User: How can a small binder grip a helical surface where greasy and aromatic side chains lie among glutamines and charged groups? My target is prefoldin subunit alpha from Candidatus Lokiarchaeota archaeon.

Target sequence: MENPQQNAQALLYQLRYLREQRDMYSQQLEIINASLNNLINTKNTVENLKAVNDGEEILVPIGGILNLKAKVTNPDKVLLYAGHDVVIEKNLEDSIEYIDKMISQHNEQVEFLRERTQKLEQSIQQATQTLQNMSQGLGQNLGMVNE

Starting minibinder, 78 residues: PSPELLRKAQEAVYALFQLIIAEDIEDEDKEKAMELVEEVLKEMGDEESLAFYELAKASPDPLDAAFDVAIFLLSKLQ

A model of the two together, with the target as the first chain:
């Protein structure tokens, strides 16, 4: 027969595990949201290129506080990084479709992780309540009060 | 951490995510996703990750468990 202290110890371990899972999901959500912001900004830039003529002077933002003057060459196409050392040339329409696909995939992951986080919070709440009920039972036997 | 290992972990998370939301899952697709998780785990090789994987193998829902392992591995690489 297992004693109540061993059962409480196992539940404390489970609770720590659930909280680590929640923290991992929260970290992933932050990273995905930052990537979404970058994708949205990238899409806006590509959309603006539609109105840019070959050789036209534009301002290129650097780090949010600097702008470099540059002349645009062949604004009908952009170069996409597809991985290490691989660059793919695409027209603006195809690039926007690719970016929209990435945005859609990120949004699907956000909704999925939000739902799993909600289920984890419910499990954490249930485990916490069970542990509190076990602690109150032990305190009643010893005349202890939770405070 | 290796850029290639990080990319493999990201692929594993996405592949398992897609399998979990899919209604029609082939056994071959499950095995392929599990192989990807195990490949990342083998390259990392740390005791904590291996222990987490062994706990996950006892789960009644192996796809959910594999997804959590993949997220765990990705979190350590980021």
């Amino acid at each position: 027969m297992e004693n109540p202290q061993q059962n409480a110890q196992a539940l404390l371990y489970q609770l720590r595990y659930l909280r680590e899972q929640r923290d991992m999901y929260s970290q992933q959500l932050e990273i995905i949201n930052a990537s979404l912001n970058n994708l949205i900004n990238t899409k806006n830039t590509v959309e603006n290129l539609k109105a840019v003529n070959d050789g036209e002077e534009i301002l290129v933002p650097i780090g949010g506080i600097l702008n470099l003057k540059a002349k645009v060459t062949n604004p009908d196409k952009v170069l996409l990084y597809a991985g290490h050392d691989v660059v793919i040339e695409k027209n603006l329409e195809d690039s926007i479709e690719y970016i929209d696909k990435m945005i859609s995939q990120h949004n699907e992951q956000v909704e999925f992780l939000r739902e799993r986080t909600q289920k984890l919070e419910q499990s954490i709440q249930q485990a916490t309540q069970t542990l509190q009920n076990m602690s109150q039972g032990l305190g009643q036997n010893l005349g202890m009060v939770n405070e | 951490p290796s850029p290639e290992l990080l990319r493999k972990a990201q692929e594993a998370v996405y592949a398992l995510f897609q399998l979990i939301i899919a209604e029609d899952i082939e056994d071959e697709d499950k095995e392929k996703a599990m192989e990807l998780v195990e490949e990342v785990l083998k390259e990392m090789g740390d005791e904590e990750s291996l222990a987490f994987y062994e706990l996950a193998k006892a789960s009644p829902d192996p796809l959910d468990a594999a997804f959590d392992v993949a997220i765990f591995l990705l979190s350590k690489l980021q």

Expert: It has to cover the nonpolar patches while giving nearby polar groups a partner or access to water. Here the binder's first helix lies against target Q105, E108, Q109 and F112, and its fourth spans target Q21, M24, Y25, Q28, F112, L113 and R116. All structures and effects on binding discussed here are computed predictions, not measurements.

User: The first design replaces Y with F at position 14 and L with F at position 74. Binder Y14 hydrogen-bonds to target Q105 and touches Q109, while binder L74 rests on target Q28. What happens?

Expert: The design ranks about level with the start, which remains the parent, the best design so far and the basis for the next. The binder sits differently, however, with F14 on target S135, L138 and G139, and F74 on target P4, Q5 and A8. A similar rank can conceal a different interface.

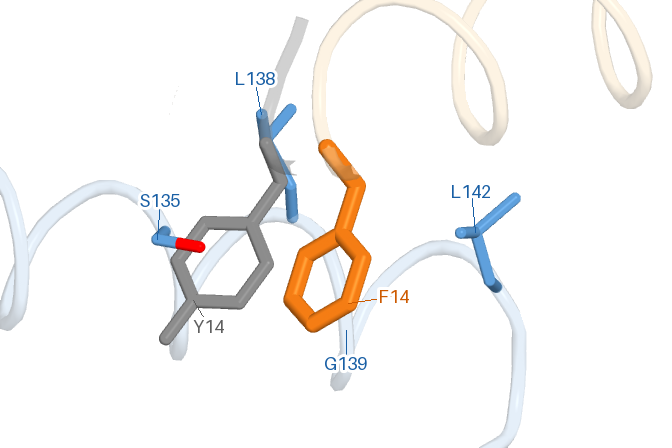
Y to F at position 14 near target S135, L138 and G139, with the old binder laid onto the new pose, the old side chain gray, the new one orange and target residues blue. The close-ups each come from a single predicted structure, whose polar contacts are dashed; the text counts only contacts that most of the models share.

User: What about F to L at position 52, in the third helix, where the ring touches target Y17?

Expert: The replacement is predicted to be harmless, but is not kept. Leucine makes no lasting target contact, suggesting that the ring contributes little.

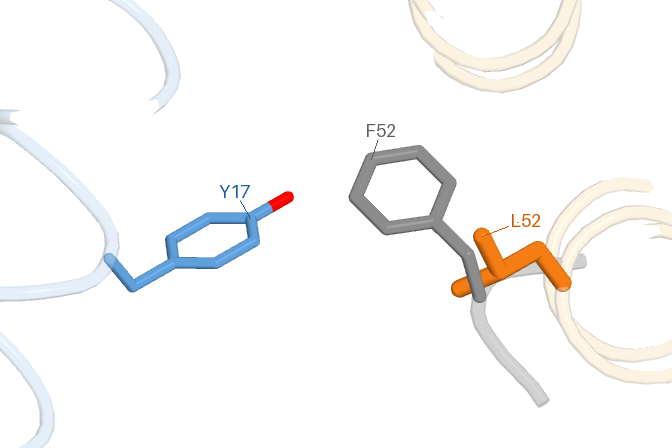
F to L at position 52, beside target Y17.

User: Next come Y to L at position 14 and Q to Y at position 78. The tyrosine meets target Q105 and Q109; the terminal glutamine hydrogen-bonds to target Q28 and touches I31.

Expert: Predicted affinity falls sharply, and the binder cannot be placed reliably. Losing hydrogen bonds at both positions may be responsible, though neither replacement can be blamed individually.

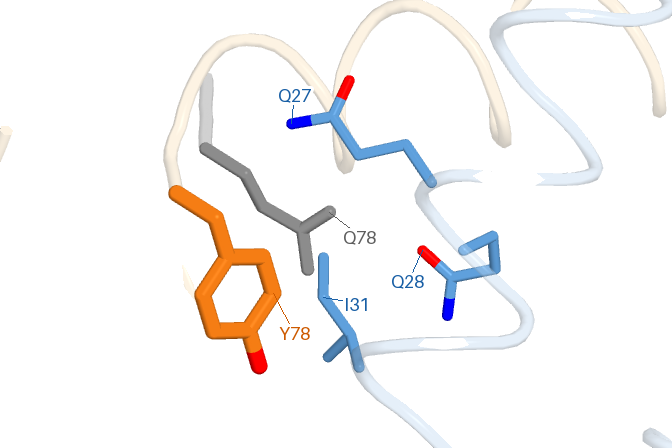
Q to Y at position 78, with target Q27, Q28 and I31.

User: And P to S at position 3, early in the first helix, where proline has no regular target partner?

Expert: The ranking hardly moves, so the parent stays. Serine finds no partner either, which probably explains it.

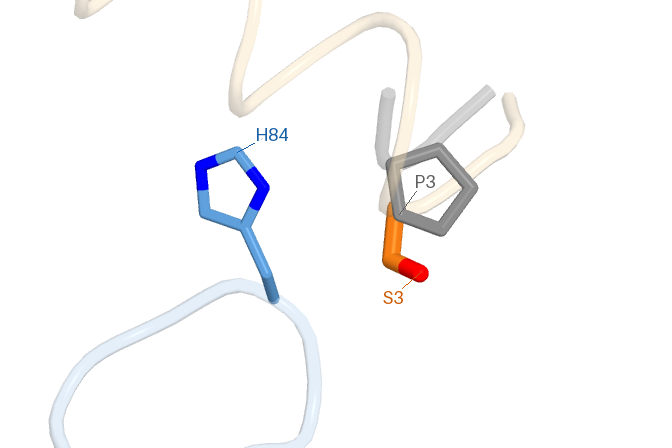
P to S at position 3, with target H84.

User: Suppose the ring against target Y17 gives way to a flexible chain, F to M at position 52?

Expert: Predicted affinity holds steady, and F52 stays in the binder. Like leucine, methionine loses the contact at no apparent cost.

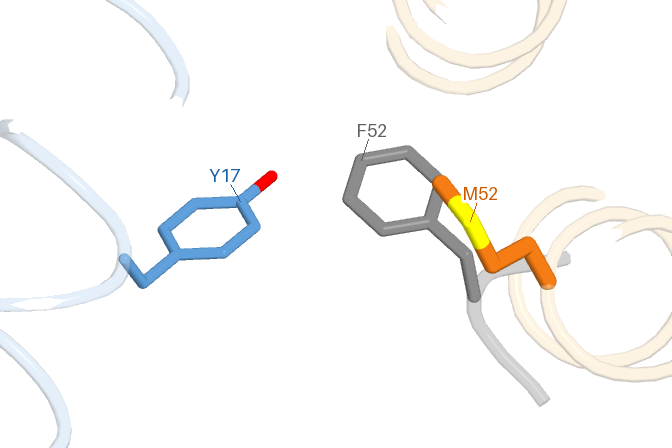
F to M at position 52, beside target Y17.

User: In the fourth helix, binder I71 nestles against target M24, Y25 and Q28. What does I to F at position 71 do?

Expert: The modelled interface deteriorates severely. No dependable arrangement emerges, plausibly because a rigid ring is too large for the space isoleucine fills.

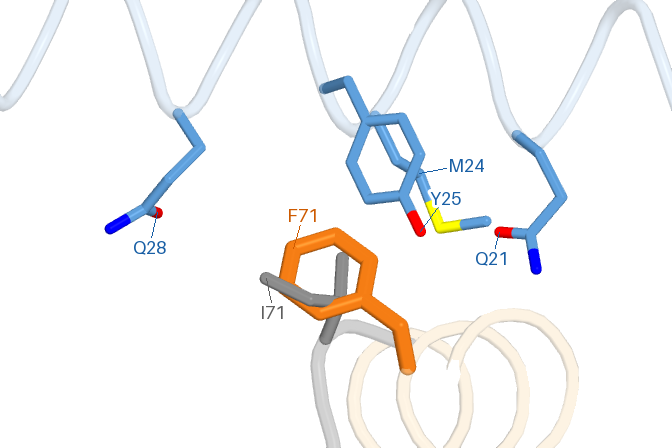
I to F at position 71, among target M24, Y25 and Q28.

User: On the same helix, binder D68 hydrogen-bonds to target Q21 and Y25 and forms a salt bridge with R116. How does D to H at position 68 fare?

Expert: It ranks far worse, leaving the binder's placement uncertain. Histidine is bulkier and mostly neutral, so it probably cannot reproduce that polar network.

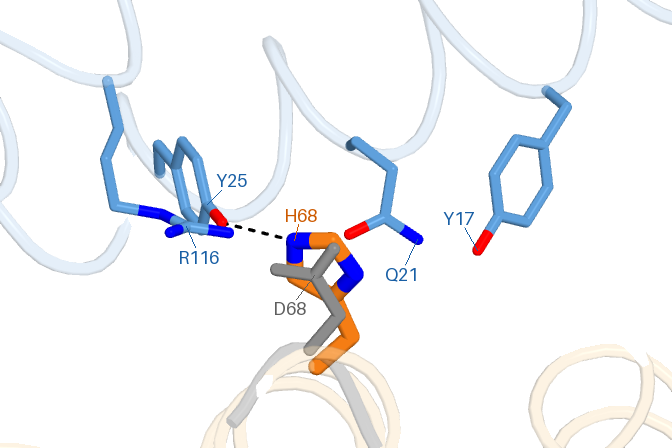
D to H at position 68, with target Q21, Y25 and R116.

User: And D to E at position 68, starting from those same three contacts?

Expert: This is predicted to weaken binding greatly, and again there is no trustworthy pose. Glutamate preserves the charge, so geometry seems to matter too: an extra methylene may push the carboxylate out of line with its partners.

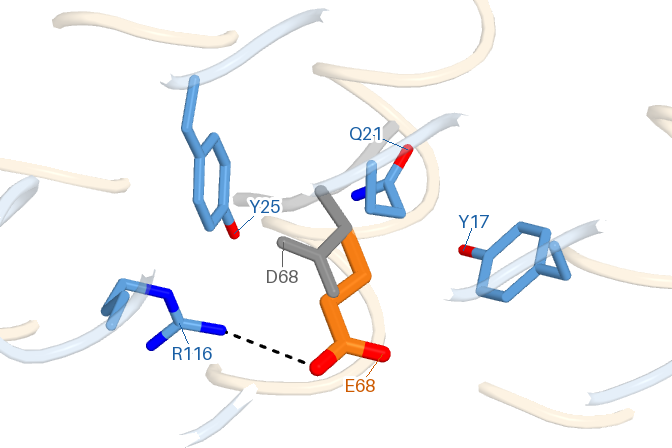
D to E at position 68, with target Q21, Y25 and R116.

User: Binder I21, in the first helix, leans on target F112. What follows from I to R at position 21?

Expert: The modelled interface improves, and this design becomes the parent. Arginine still touches target F112 and adds a salt bridge to E108. A long polar side chain may suit this border between a ring and an acid better than isoleucine does, whether or not the bridge itself matters.

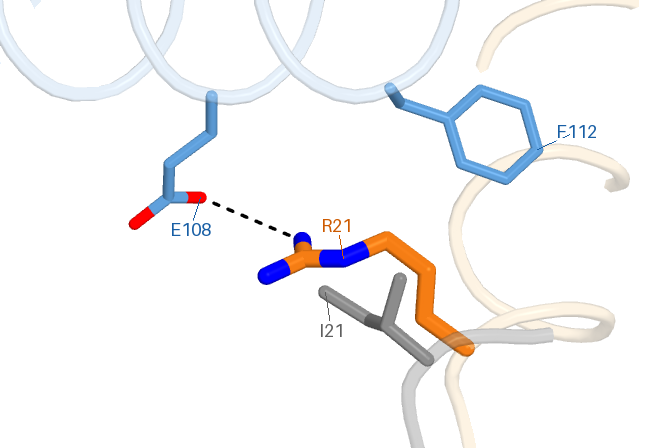
I to R at position 21, with target E108 and F112.

User: Now take L to A at position 41 with F to Y at position 67. The leucine, in the second helix, makes no consistent target contact; the phenylalanine, in the fourth, touches target Y25, F112, L113 and R116.

Expert: Predicted affinity rises, and both replacements join R21 in the parent. Binder Y67 lies against target F112, L113 and R116, and binder S75 now reaches target M24. A hydroxyl may suit this partly polar patch, or alanine may let the helices settle differently, but their effects cannot be separated.

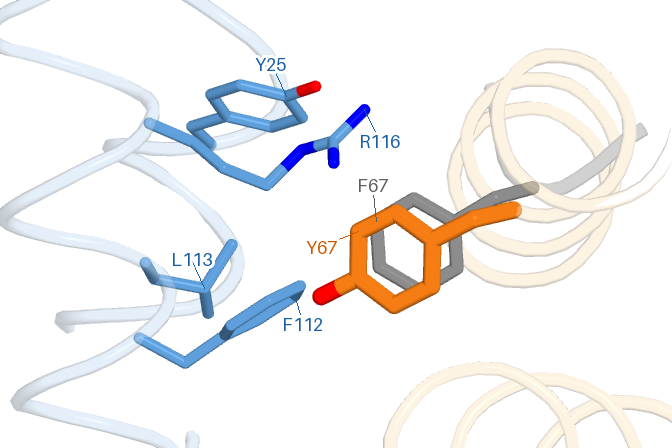
F to Y at position 67, among target Y25, F112, L113 and R116.

User: What about R to K at position 21, where arginine pairs with target E108 and touches F112?

Expert: The two rank about equally, and arginine stays. Lysine holds neither contact consistently, so the salt bridge appears dispensable.

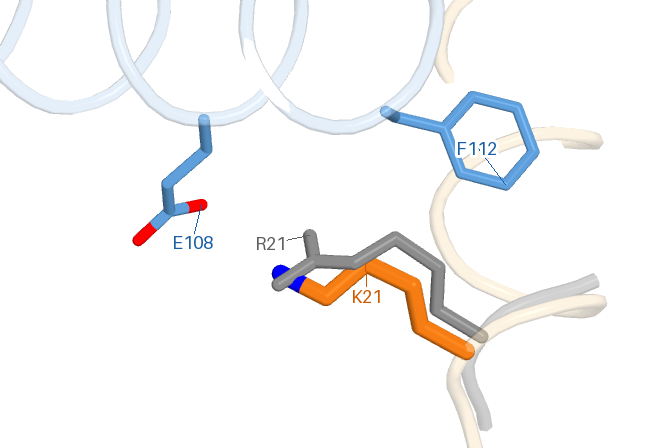
R to K at position 21, with target E108 and F112.

User: In this parent, binder D68 touches target Q21, hydrogen-bonds to Y25 and pairs with R116. What does D to S at position 68 do?

Expert: It is predicted to be very harmful. Serine hydrogen-bonds to target Q21 and Y25, and binder Y67 gains contact with target Y25, but the salt bridge is gone. Neutral hydrogen bonds apparently cannot stand in for the charge.

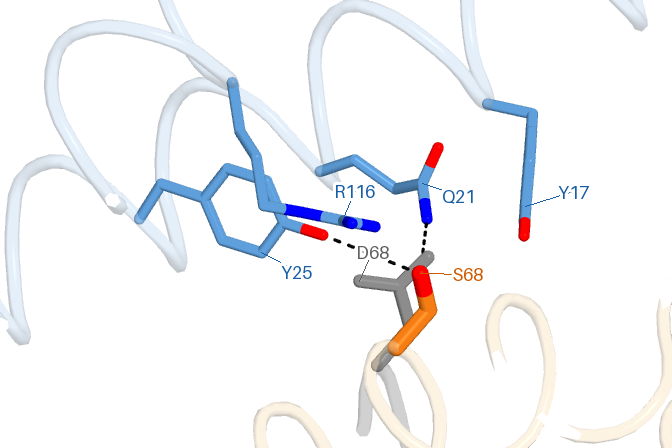
D to S at position 68, with target Q21, Y25 and R116.

User: And R to Q at position 21, again replacing the arginine against target E108 and F112?

Expert: Predicted affinity is essentially unchanged, and the parent stands. Glutamine touches target F112 without a salt bridge, and binder S75 leaves target M24. Arginine, lysine and glutamine all serve, which points to polarity more than a particular pairing.

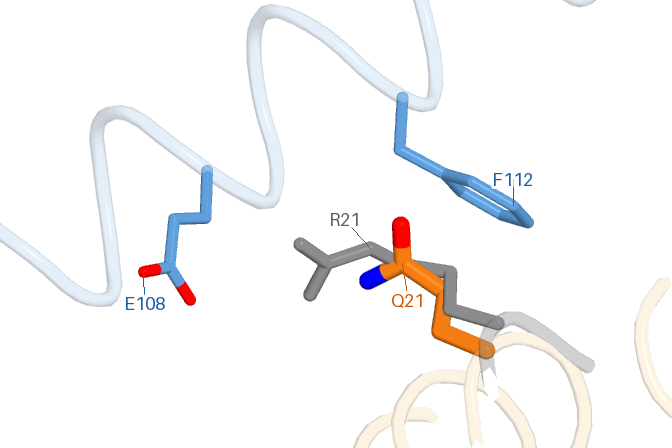
R to Q at position 21, with target E108 and F112.

User: What if the aspartate facing target Q21, Y25 and R116 becomes aromatic, D to Y at position 68?

Expert: The design ranks worse. The binder shifts, putting Y68 on target M24 and Q28, and its own P3, E4 and R7 on target Y81. Binder R7 loses target H84, and binder Y14 loses target Q105 and Q109. The new contacts may only partly offset the loss of the aspartate's network.

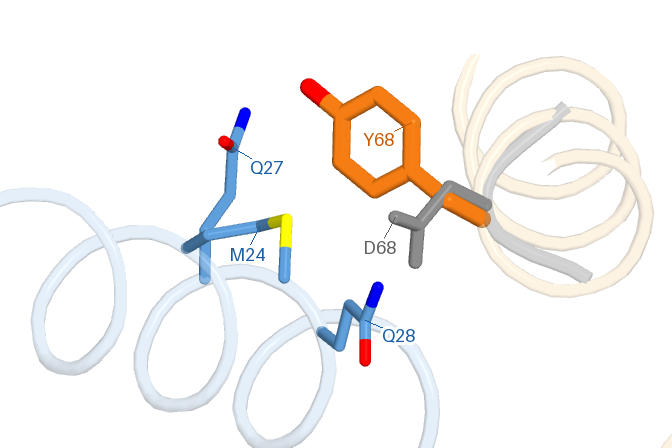
D to Y at position 68 near target M24, Q27 and Q28, with the old binder laid onto the new pose.

User: Consider Y to W at position 67 with F to Y at position 72. Binder Y67 touches target F112, L113 and R116, and binder F72 rests on target M24.

Expert: Together they are predicted to weaken binding substantially. Both new rings keep those partners, and tryptophan adds target Y25, so the contacts do not explain the drop. Crowding is possible, but neither replacement is seen alone.

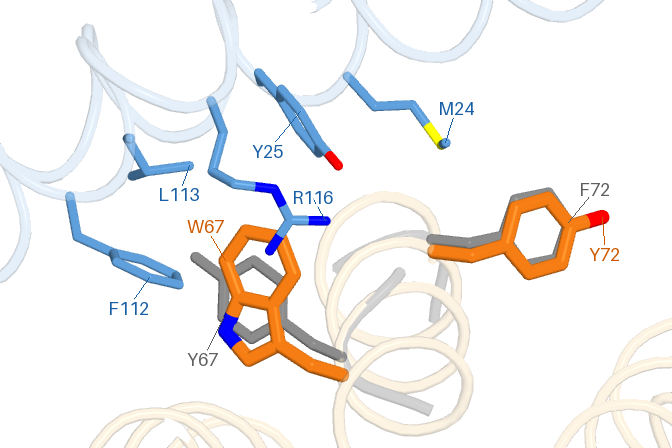
Y to W at position 67 and F to Y at position 72, with target M24, Y25, F112, L113 and R116.

User: Binder F17, in the first helix, covers target E108, Q109 and F112. How about F to V at position 17?

Expert: It is predicted to be harmless, though it is not carried forward. Valine touches only target F112. Binder Y14 and Q18 gain hydrogen bonds to target E108, perhaps compensating as binder R21 loses its salt bridge, Y14 its hydrogen bond to target Q105, and R7 its packing against target H84.

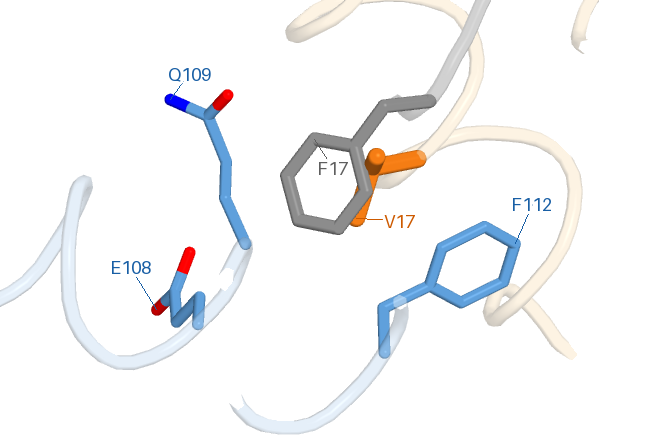
F to V at position 17, with target E108, Q109 and F112.

User: What does F to W at position 52 do, enlarging the ring that meets target Y17?

Expert: The rank stays much the same, as does the parent. Tryptophan reaches target Y17 and M24, while binder S75 loses target M24. The position seems indifferent among the nonpolar side chains tried.

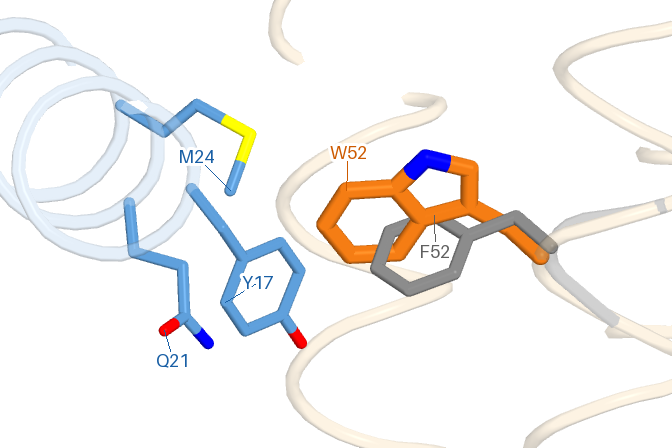
F to W at position 52, with target Y17, Q21 and M24.

User: And F to R at position 72, where the fourth helix presents a ring to target M24?

Expert: This is predicted to strengthen binding, and the design becomes the parent. Arginine keeps target M24 and forms a salt bridge with E20, while binder R21 also settles against target E108. Its hydrocarbon stem probably does the ring's job as its charged tip reaches the acid.

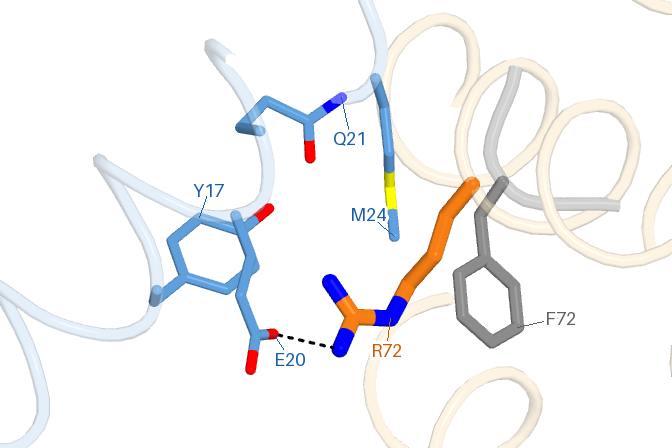
F to R at position 72, with target E20 and M24.

User: What about L to E at position 6 with F to M at position 17? Both are in the first helix, where leucine has no stable target contact and phenylalanine touches target E108, Q109 and F112.

Expert: The pair is predicted to be neutral and is not kept. Glutamate does not engage the target, and methionine keeps the ring's partners, suggesting that aromaticity is optional there. Hydrogen bonds appear from binder Y14 to target E108 and from binder D68 to target Q21, without lifting the rank.

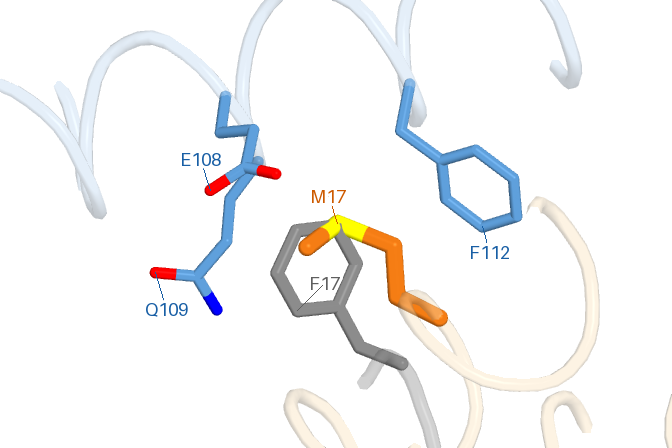
F to M at position 17, with target E108, Q109 and F112.

User: Which design ranks best overall?

Expert: The one carrying I to R at position 21, L to A at position 41, F to Y at position 67 and F to R at position 72. It ranks far better than the start, and its interface is confidently predicted.

Its sequence: PSPELLRKAQEAVYALFQLIRAEDIEDEDKEKAMELVEEVAKEMGDEESLAFYELAKASPDPLDAAYDVAIRLLSKLQ

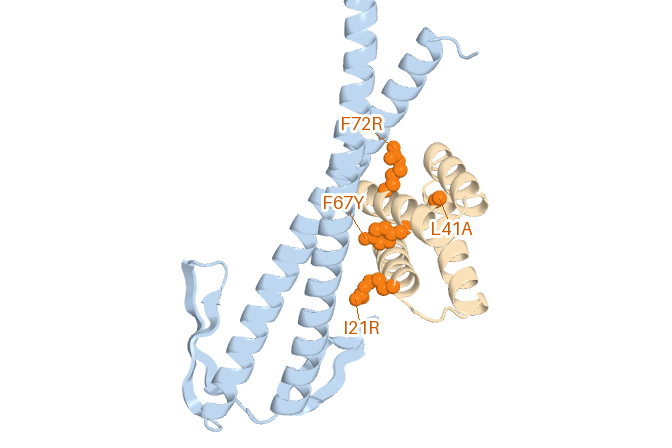
The whole final complex, with the target pale blue, the binder pale orange and side chains that differ from the start as orange spheres.

User: So what does this target want from a binder?

Expert: The predictions favor a closely fitted fourth helix. That means aspartate at position 68 for target Q21, Y25 and R116, isoleucine at 71 against target M24, Y25 and Q28, and arginine at 72 to cover target M24 and pair with E20. Position 67 presents a ring to target F112, L113 and R116, with tyrosine favored in combination with alanine at 41.

On the first helix, they favor a long polar residue at 21 and accept several nonpolar ones at 17, both near target E108 and F112. Binder positions 3, 6 and 52 tolerate the replacements tried.

They argue against changing the length or charge of binder D68, putting phenylalanine at 71, enlarging the rings at 67 and 72 together, or combining leucine at 14 with tyrosine at 78.